# Mutating a minibinder against a putative zinc ribbon protein

The target was a putative zinc ribbon domain-containing protein from the Parcubacteria group, possibly a single domain of it: MEQKPRCQSCGIPVGEFIQKDGSKAANFGTNMDGSTNSEYCSTCFQKGTYTDPDETLETMMEKTEMNMIENLHFPTARAHDLVEEITPKLKRWKRL

The starting binder had 85 residues: MKKKAKIFYKIYLELIYNGYDLDFPEIDFDRFVDIMENLGIDPEELYEFLDEAFDEDDFDEDIDITEEEMEEAIKIMKEAIKKEQ

The two are predicted to dock like this:
Amino acid sequence: MEQKPRCQSCGIPVGEFIQKDGSKAANFGTNMDGSTNSEYCSTCFQKGTYTDPDETLETMMEKTEMNMIENLHFPTARAHDLVEEITPKLKRWKRL
Amino acid sequence: MKKKAKIFYKIYLELIYNGYDLDFPEIDFDRFVDIMENLGIDPEELYEFLDEAFDEDDFDEDIDITEEEMEEAIKIMKEAIKKEQ
């Protein structure tokens, strides 16, 4: 079982997927020249820059955990553990 | 049935957020419920199971799923998804 790379800002899987209507989609971010950036999702990174440059590690972790619980139906403890394990290690939040 | 529902729900969670490429379409929760119904899992029983899982913070500790059970469940979900398309 292979694992898709995670968005280096929010931690969601990044790649191609088949939507429920059967159409293909992808959630890759975009570089300055419009080309695909496979390290980030399209919500977090467009045209070579972060879509919300004022986001902090703390606010990203809070948003991600809430989304997992409310929209993705994760058990609370599972969501909390994953966010704490993953988000601080992502490129965007890893200082230095 | 209850064990199978737990296995399928764990696959749903791992697919959505851990990013495992299971070689089938991404599904949202509504689609997951439809698939479970087609596999014979009553939607009301599924929702009762999910309420129990949210009340048990150690959900992962309660599921002892073998690699064989996981692989079989993945195959079953792939077939169910193909059937609905």

The target's site spanned its N-terminal loop, a strand carrying Phe17 and Ile18, and a helix-loop-helix stretch from Asn71 to Leu82. All structures and binding effects here were computed, not measured, and may be mistaken.

## 1. Tyr17Ala

Tyr17Ala, in helix 1, strengthened the modelled interaction and became the current lead. The starting binder could not be placed reliably, but Ala17 rested against the target's Phe74 and hydrogen-bonded through its backbone to target Arg6. Tyrosine may have been too bulky to let the helix settle.

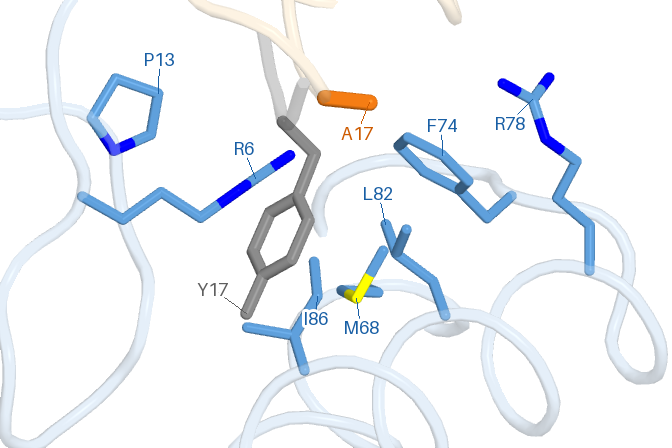
Tyr17Ala near target Arg6, Phe74 and Leu82, with the old side chain gray, the new one orange and target residues blue. Dashes in these pictures mark polar contacts in a single prediction; some don't hold up in repeat predictions, and the text doesn't count them.

## 2. Gly19Asn, Phe24Gly and Phe54Arg

Predicted affinity was higher with Gly19Asn, Phe24Gly and Phe54Arg, and all three were kept. Loop residue Asn19 retained glycine's backbone bond to target Lys4, adding a hydrogen bond to target Arg6 and packing against it and Pro13. In helix 3, Arg54 traded contact with target Pro75 for backbone hydrogen bonds to Thr76, while position 24 still only grazed target Ile18. The new bonds may have helped, but no mutation was tested alone.

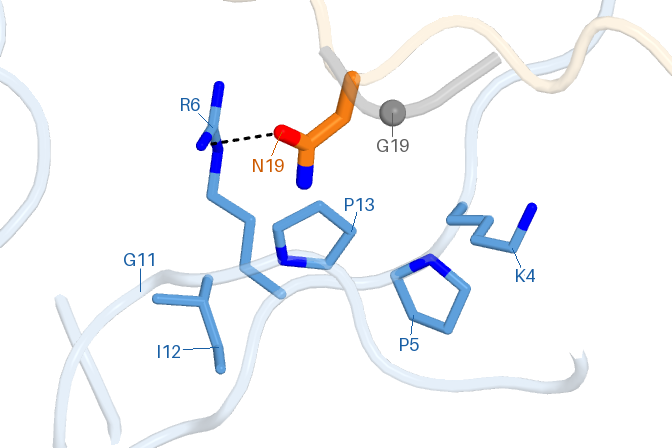
Gly19Asn beside target Lys4, Arg6 and Pro13.

## 3. Pro25Tyr

The loop mutation Pro25Tyr was predicted to be advantageous and joined the lead. Both side chains lay against target Ile18, but the binder's Gly24 now formed a backbone hydrogen bond with that residue. Removing proline's rigid ring may have let the loop pair with the target strand.

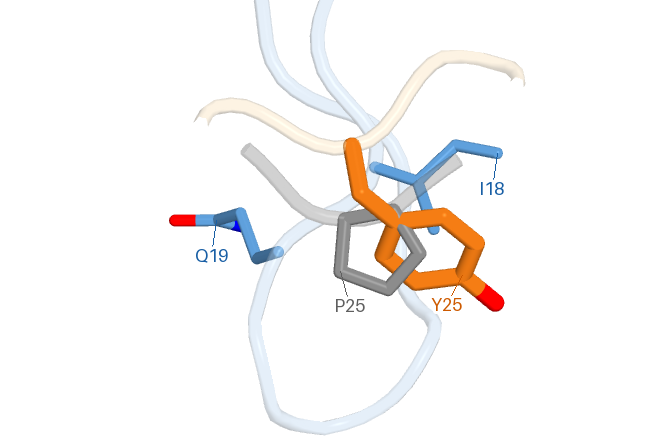
Pro25Tyr with target Ile18 and Gln19.

## 4. Leu50Val

Leu50Val, in helix 3, left predicted affinity about the same and was not kept. Valine packed against target His73, which leucine had only brushed, but the binder's Tyr9 lost contact with target Pro75, perhaps offsetting the gain.

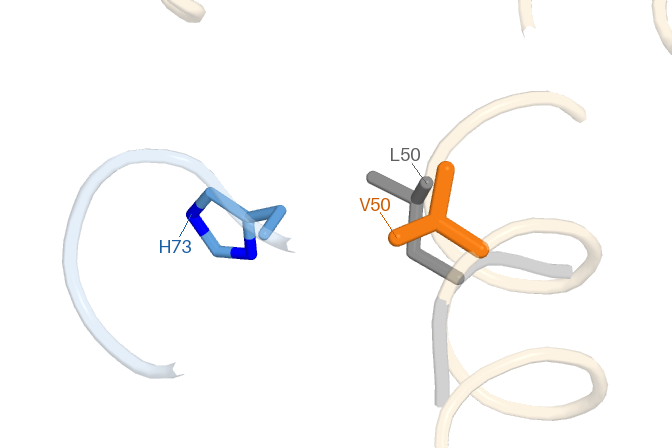
Leu50Val next to target His73.

## 5. Glu14Asp, Glu26Met and Asp57Pro

With Glu14Asp, Glu26Met and Asp57Pro, the modelled interaction got stronger, giving a new lead. In the loops, Met26 reached target Pro13 as well as Phe17, and Pro57 settled onto target Ala77, which aspartate had hardly reached. The shorter Asp14, in helix 1, gave up a salt bridge to target Arg78. Better nonpolar packing plausibly outweighed that loss.

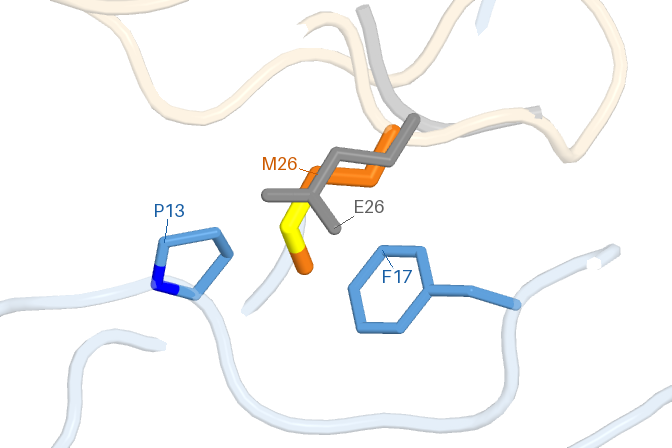
Glu26Met beside target Pro13 and Phe17.

## 6. Leu13Glu and Phe29Thr

Leu13Glu and Phe29Thr made the design far less likely to bind, by the model, and were dropped. In helix 1, Leu13 had covered the target's Phe74, Pro75 and Arg78; glutamate gained a salt bridge to the arginine but lost the proline. Thr29, in helix 2, stayed against target His73 and added a hydrogen bond to the Asn71 backbone. The new polar bonds apparently could not replace two hydrophobic side chains.

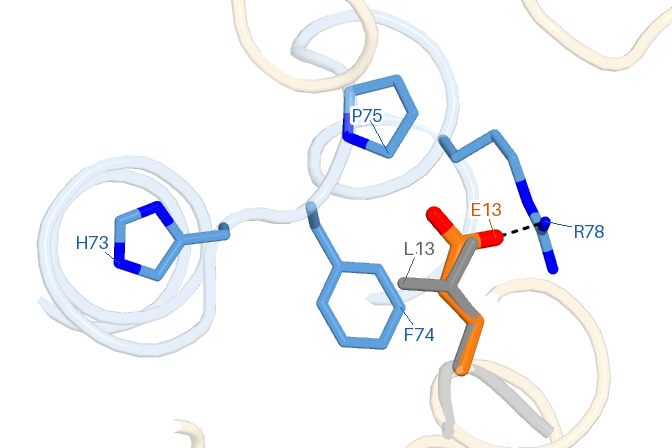
Leu13Glu among target Phe74, Pro75 and Arg78.

## 7. Lys78Ile and Gln85Tyr

Lys78Ile and Gln85Tyr were predicted to be tolerated, without displacing the lead. Position 78, in helix 4, lost a faint contact with target Met1, while the terminal Tyr85 leaned more fully on target Lys20. Both contacts seemed peripheral.

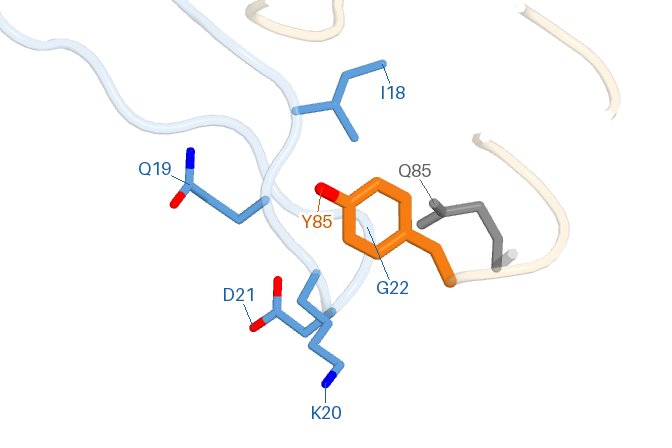
Gln85Tyr near target Gln19 and Lys20.

## 8. Ala53Val, Arg54Lys and Pro57Glu

Predicted affinity held steady with Ala53Val, Arg54Lys and Pro57Glu, so the lead stood. Position 53, in helix 3, still skimmed target Pro75, and Glu57 maintained packing with target Ala77. Lys54 kept the backbone-to-backbone bond with target Thr76, a link that needs no particular side chain.

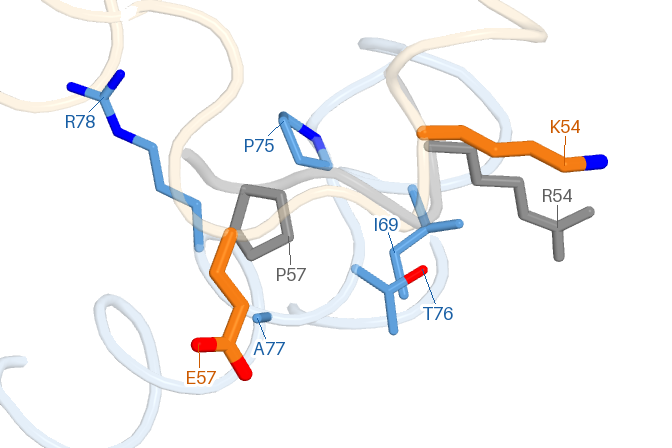
Arg54Lys and Pro57Glu along target Pro75, Thr76 and Ala77.

## 9. Asn19Gln and Asp23Tyr

The loop mutations Asn19Gln and Asp23Tyr greatly weakened the modelled interaction and were discarded. Gln19 preserved asparagine's contacts, while Tyr23 lost a light touch on target Ile18. The binder's Gly24 also lost its backbone bond to that isoleucine, suggesting a disturbed loop, though either mutation could have been responsible.

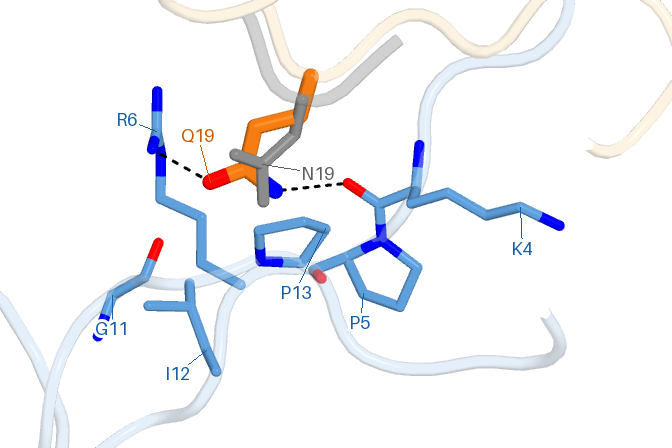
Asn19Gln with target Lys4, Arg6 and Pro13.

## 10. Ile11Val

Ile11Val was predicted to be neutral and was not adopted. Neither side chain at this helix 1 position made lasting contact with the target.

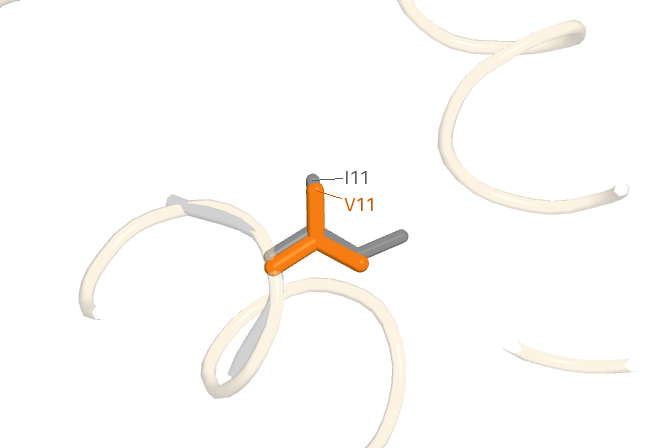
Ile11Val, with no target residue close enough to draw.

## 11. Asp23Gly and Glu84Leu

Asp23Gly and Glu84Leu raised predicted affinity and were carried forward. Their own contacts did not explain why: position 23 still grazed target Ile18, and position 84, in helix 4, stayed off the interface. Elsewhere, the binder's Tyr9 and Ile16 gained packing with target Pro75 and Leu72, respectively.

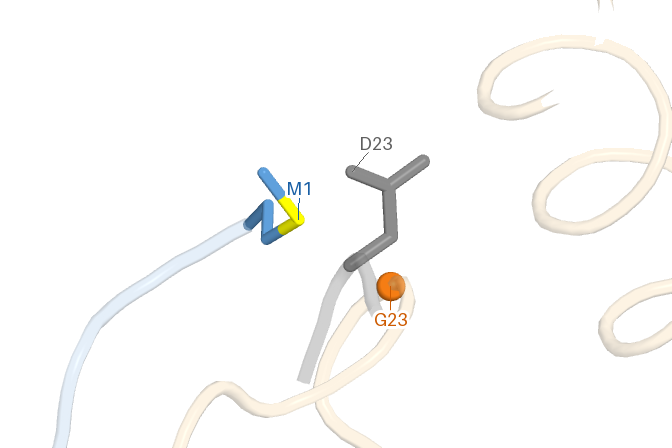
Asp23Gly near target Met1.

## 12. Ile11Val and Ile16Val

Predicted affinity was lower with Ile11Val and Ile16Val, and neither was kept. In helix 1, Ile16 had spanned target Leu72 and Phe74, whereas the shorter valine reached only Phe74. Since Ile11Val alone had been neutral in the previous lead, position 16 was the likelier cause.

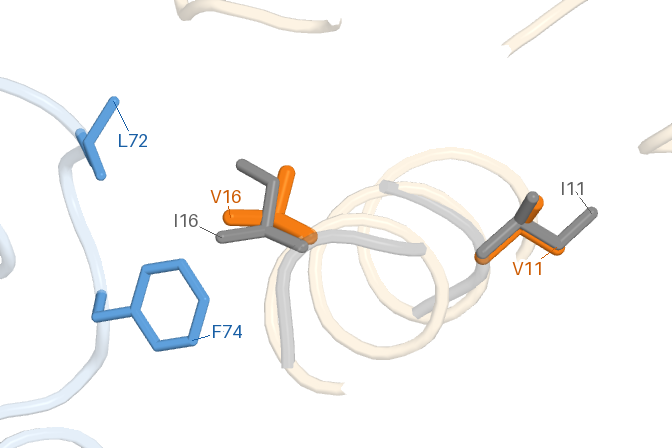
Ile16Val and Ile11Val with target Leu72 and Phe74.

## 13. Tyr20Arg, Pro57Ser and Gln85Arg

Together, Tyr20Arg, Pro57Ser and Gln85Arg were predicted to be damaging and were set aside. Loop residue Tyr20 had lain across the target's Met1, Glu2 and Gln3, but arginine missed the methionine. Ser57 scarcely met target Ala77 and lost a backbone bond to Arg78, while position 85 remained marginal. Thinner packing in two loops may explain the decline.

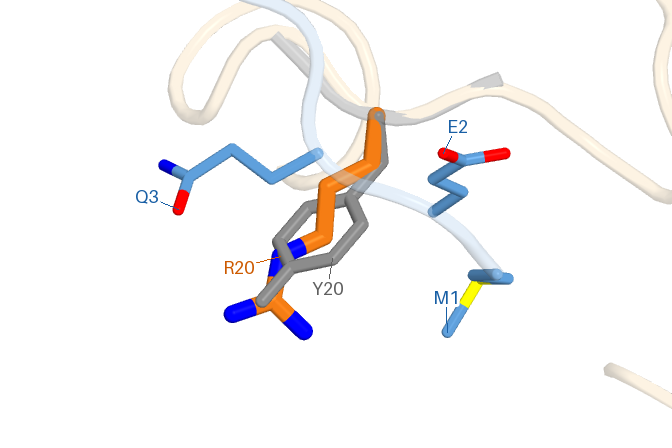
Tyr20Arg beside target Met1, Glu2 and Gln3.

## 14. Ala73Leu

Ala73Leu left the modelled interaction essentially unchanged, and the lead stayed. This helix 4 position had no stable target contact with either side chain.

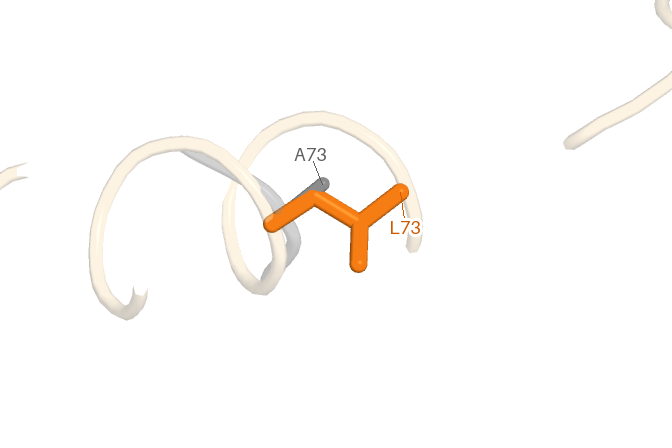
Ala73Leu, with no target residue in drawing range.

## 15. Asp21Asn, Phe59Tyr and Gln85Ile

Predicted affinity fell sharply with Asp21Asn, Phe59Tyr and Gln85Ile, so none was retained. In the loops, uncharged Asn21 lost the salt bridge to target Lys4 and packing with Phe17, and Tyr59 lost phenylalanine's hold on target Pro75 and Arg78. Either loss could have outweighed Ile85's new contact with target Ile18.

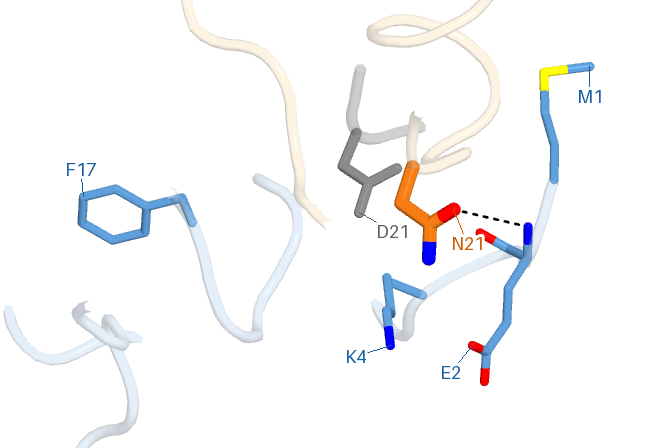
Asp21Asn among target Glu2, Lys4 and Phe17.

## 16. Tyr20Lys, Met26Tyr and Pro57Gln

By the model, the variant with Tyr20Lys, Met26Tyr and Pro57Gln was much less likely to bind, and it was dropped. Tyr26 kept methionine's partners, but Lys20 lost target Met1, and Gln57 loosened from target Ala77 and Arg78. As in variant 13, the binder's Phe59 also left target Pro75, again hinting at poorer loop packing.

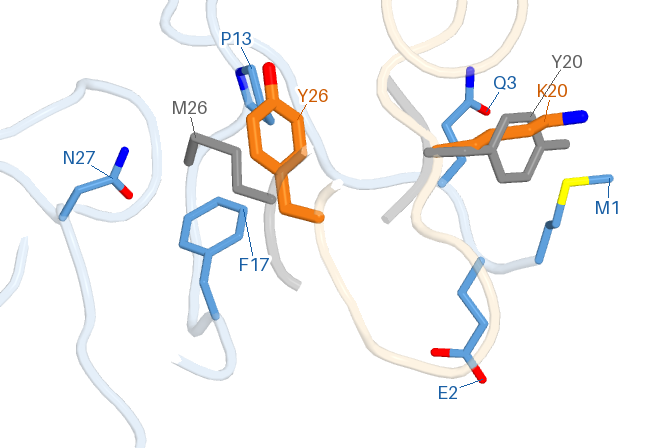
Tyr20Lys and Met26Tyr near target Met1, Pro13 and Phe17.

## 17. Tyr12Ala

Tyr12Ala made the modelled interaction far weaker and was rejected. From helix 1, tyrosine had both packed against target Leu72 and hydrogen-bonded to its backbone. Alanine did neither, and the binder's Ile16 and Phe29 lost that leucine too, suggesting that the ring supported a hydrophobic cluster.

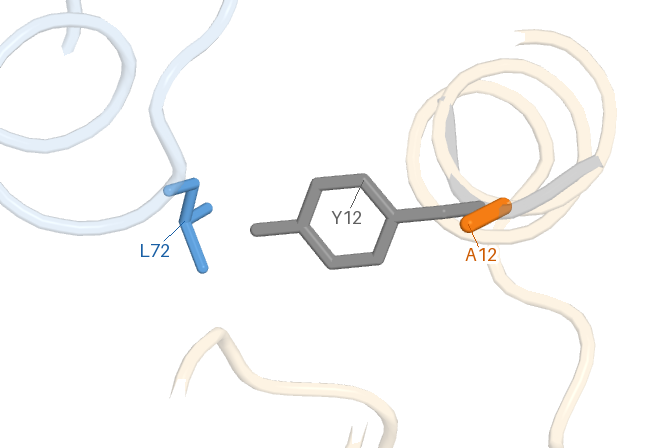
Tyr12Ala next to target Leu72.

## 18. Tyr9Arg, Asp21Thr and Met26Asp

Tyr9Arg, Asp21Thr and Met26Asp were predicted to be severely damaging, leaving the lead in place. Arg9, in helix 1, lost tyrosine's hydrogen bond to the target's His73 backbone. Thr21 gave up the salt bridge to target Lys4, and Asp26 lost target Pro13 while placing a charge beside nonpolar Phe17. Each may have contributed.

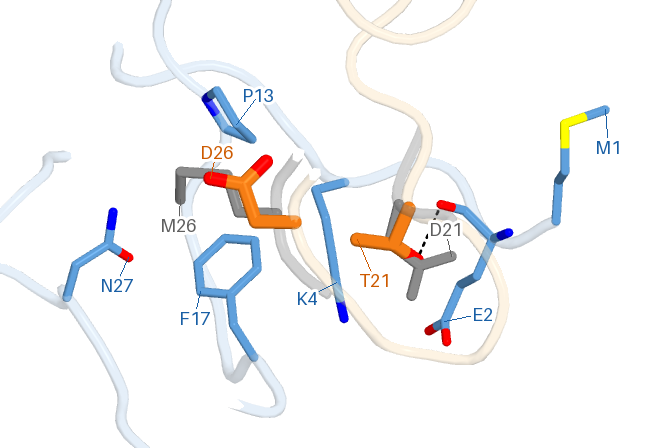
Asp21Thr and Met26Asp with target Lys4, Pro13 and Phe17.

## 19. Asn19Gly and Pro57Glu

Asn19Gly and Pro57Glu lowered predicted affinity and were not kept. Gly19 held only the backbone bond to target Lys4, and Glu57 came away from the target. Glu57 had been tolerated in variant 8, which pointed toward the missing asparagine, although glutamate had still touched target Ala77 there.

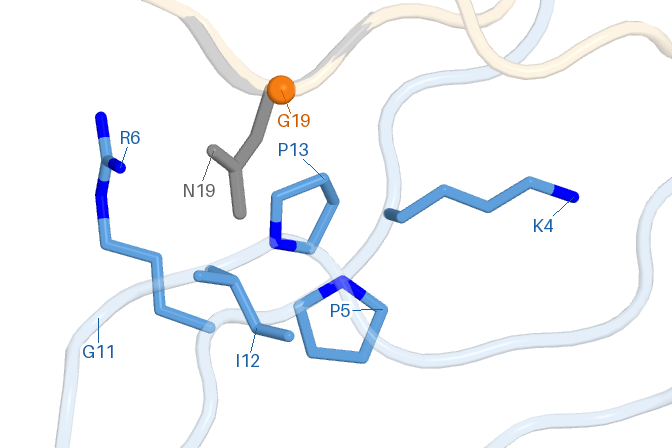
Asn19Gly beside target Lys4, Arg6 and Pro13.

## The final design

Variant 11 was the best overall, with a confidently modelled interface and far higher predicted affinity than the start. It carried Glu14Asp, Tyr17Ala, Gly19Asn, Asp23Gly, Phe24Gly, Pro25Tyr, Glu26Met, Phe54Arg, Asp57Pro and Glu84Leu.

Its sequence was: MKKKAKIFYKIYLDLIANNYDLGGYMIDFDRFVDIMENLGIDPEELYEFLDEARDEPDFDEDIDITEEEMEEAIKIMKEAIKKLQ

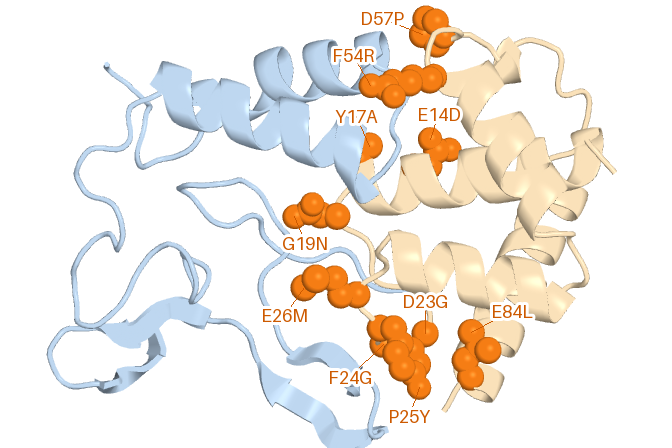
The final complex, with the target pale blue, the binder pale orange and side chains that differ from the start as orange spheres.

## What this target wants from a binder

Against the target's Leu72 to Pro75 patch, the predictions favored aromatic and hydrophobic binder residues: Tyr9, Tyr12, Leu13, Ile16 and Phe29, with a small alanine at 17. Single mutations gave the clearest support to Tyr12 and Ala17. Nearby, the binder's Pro57, Phe59 and position 54 backbone covered target Pro75 to Arg78.

Along the target's N-terminal loop and strand, they favored a binder loop combining backbone hydrogen bonds with matched side chains: asparagine at 19 for target Arg6, an aromatic at 20 for target Met1, an acid at 21 for target Lys4, tyrosine over proline at 25, and a nonpolar residue at 26 for target Pro13 and Phe17.

The predictions argued against bulk at binder position 17, trimming 12 or 16, and combinations that removed the charge at 21 or put one at 13, 20 or 26. They also discouraged trading packing for a salt bridge to target Arg78, which appeared in many variants with lower predicted affinity.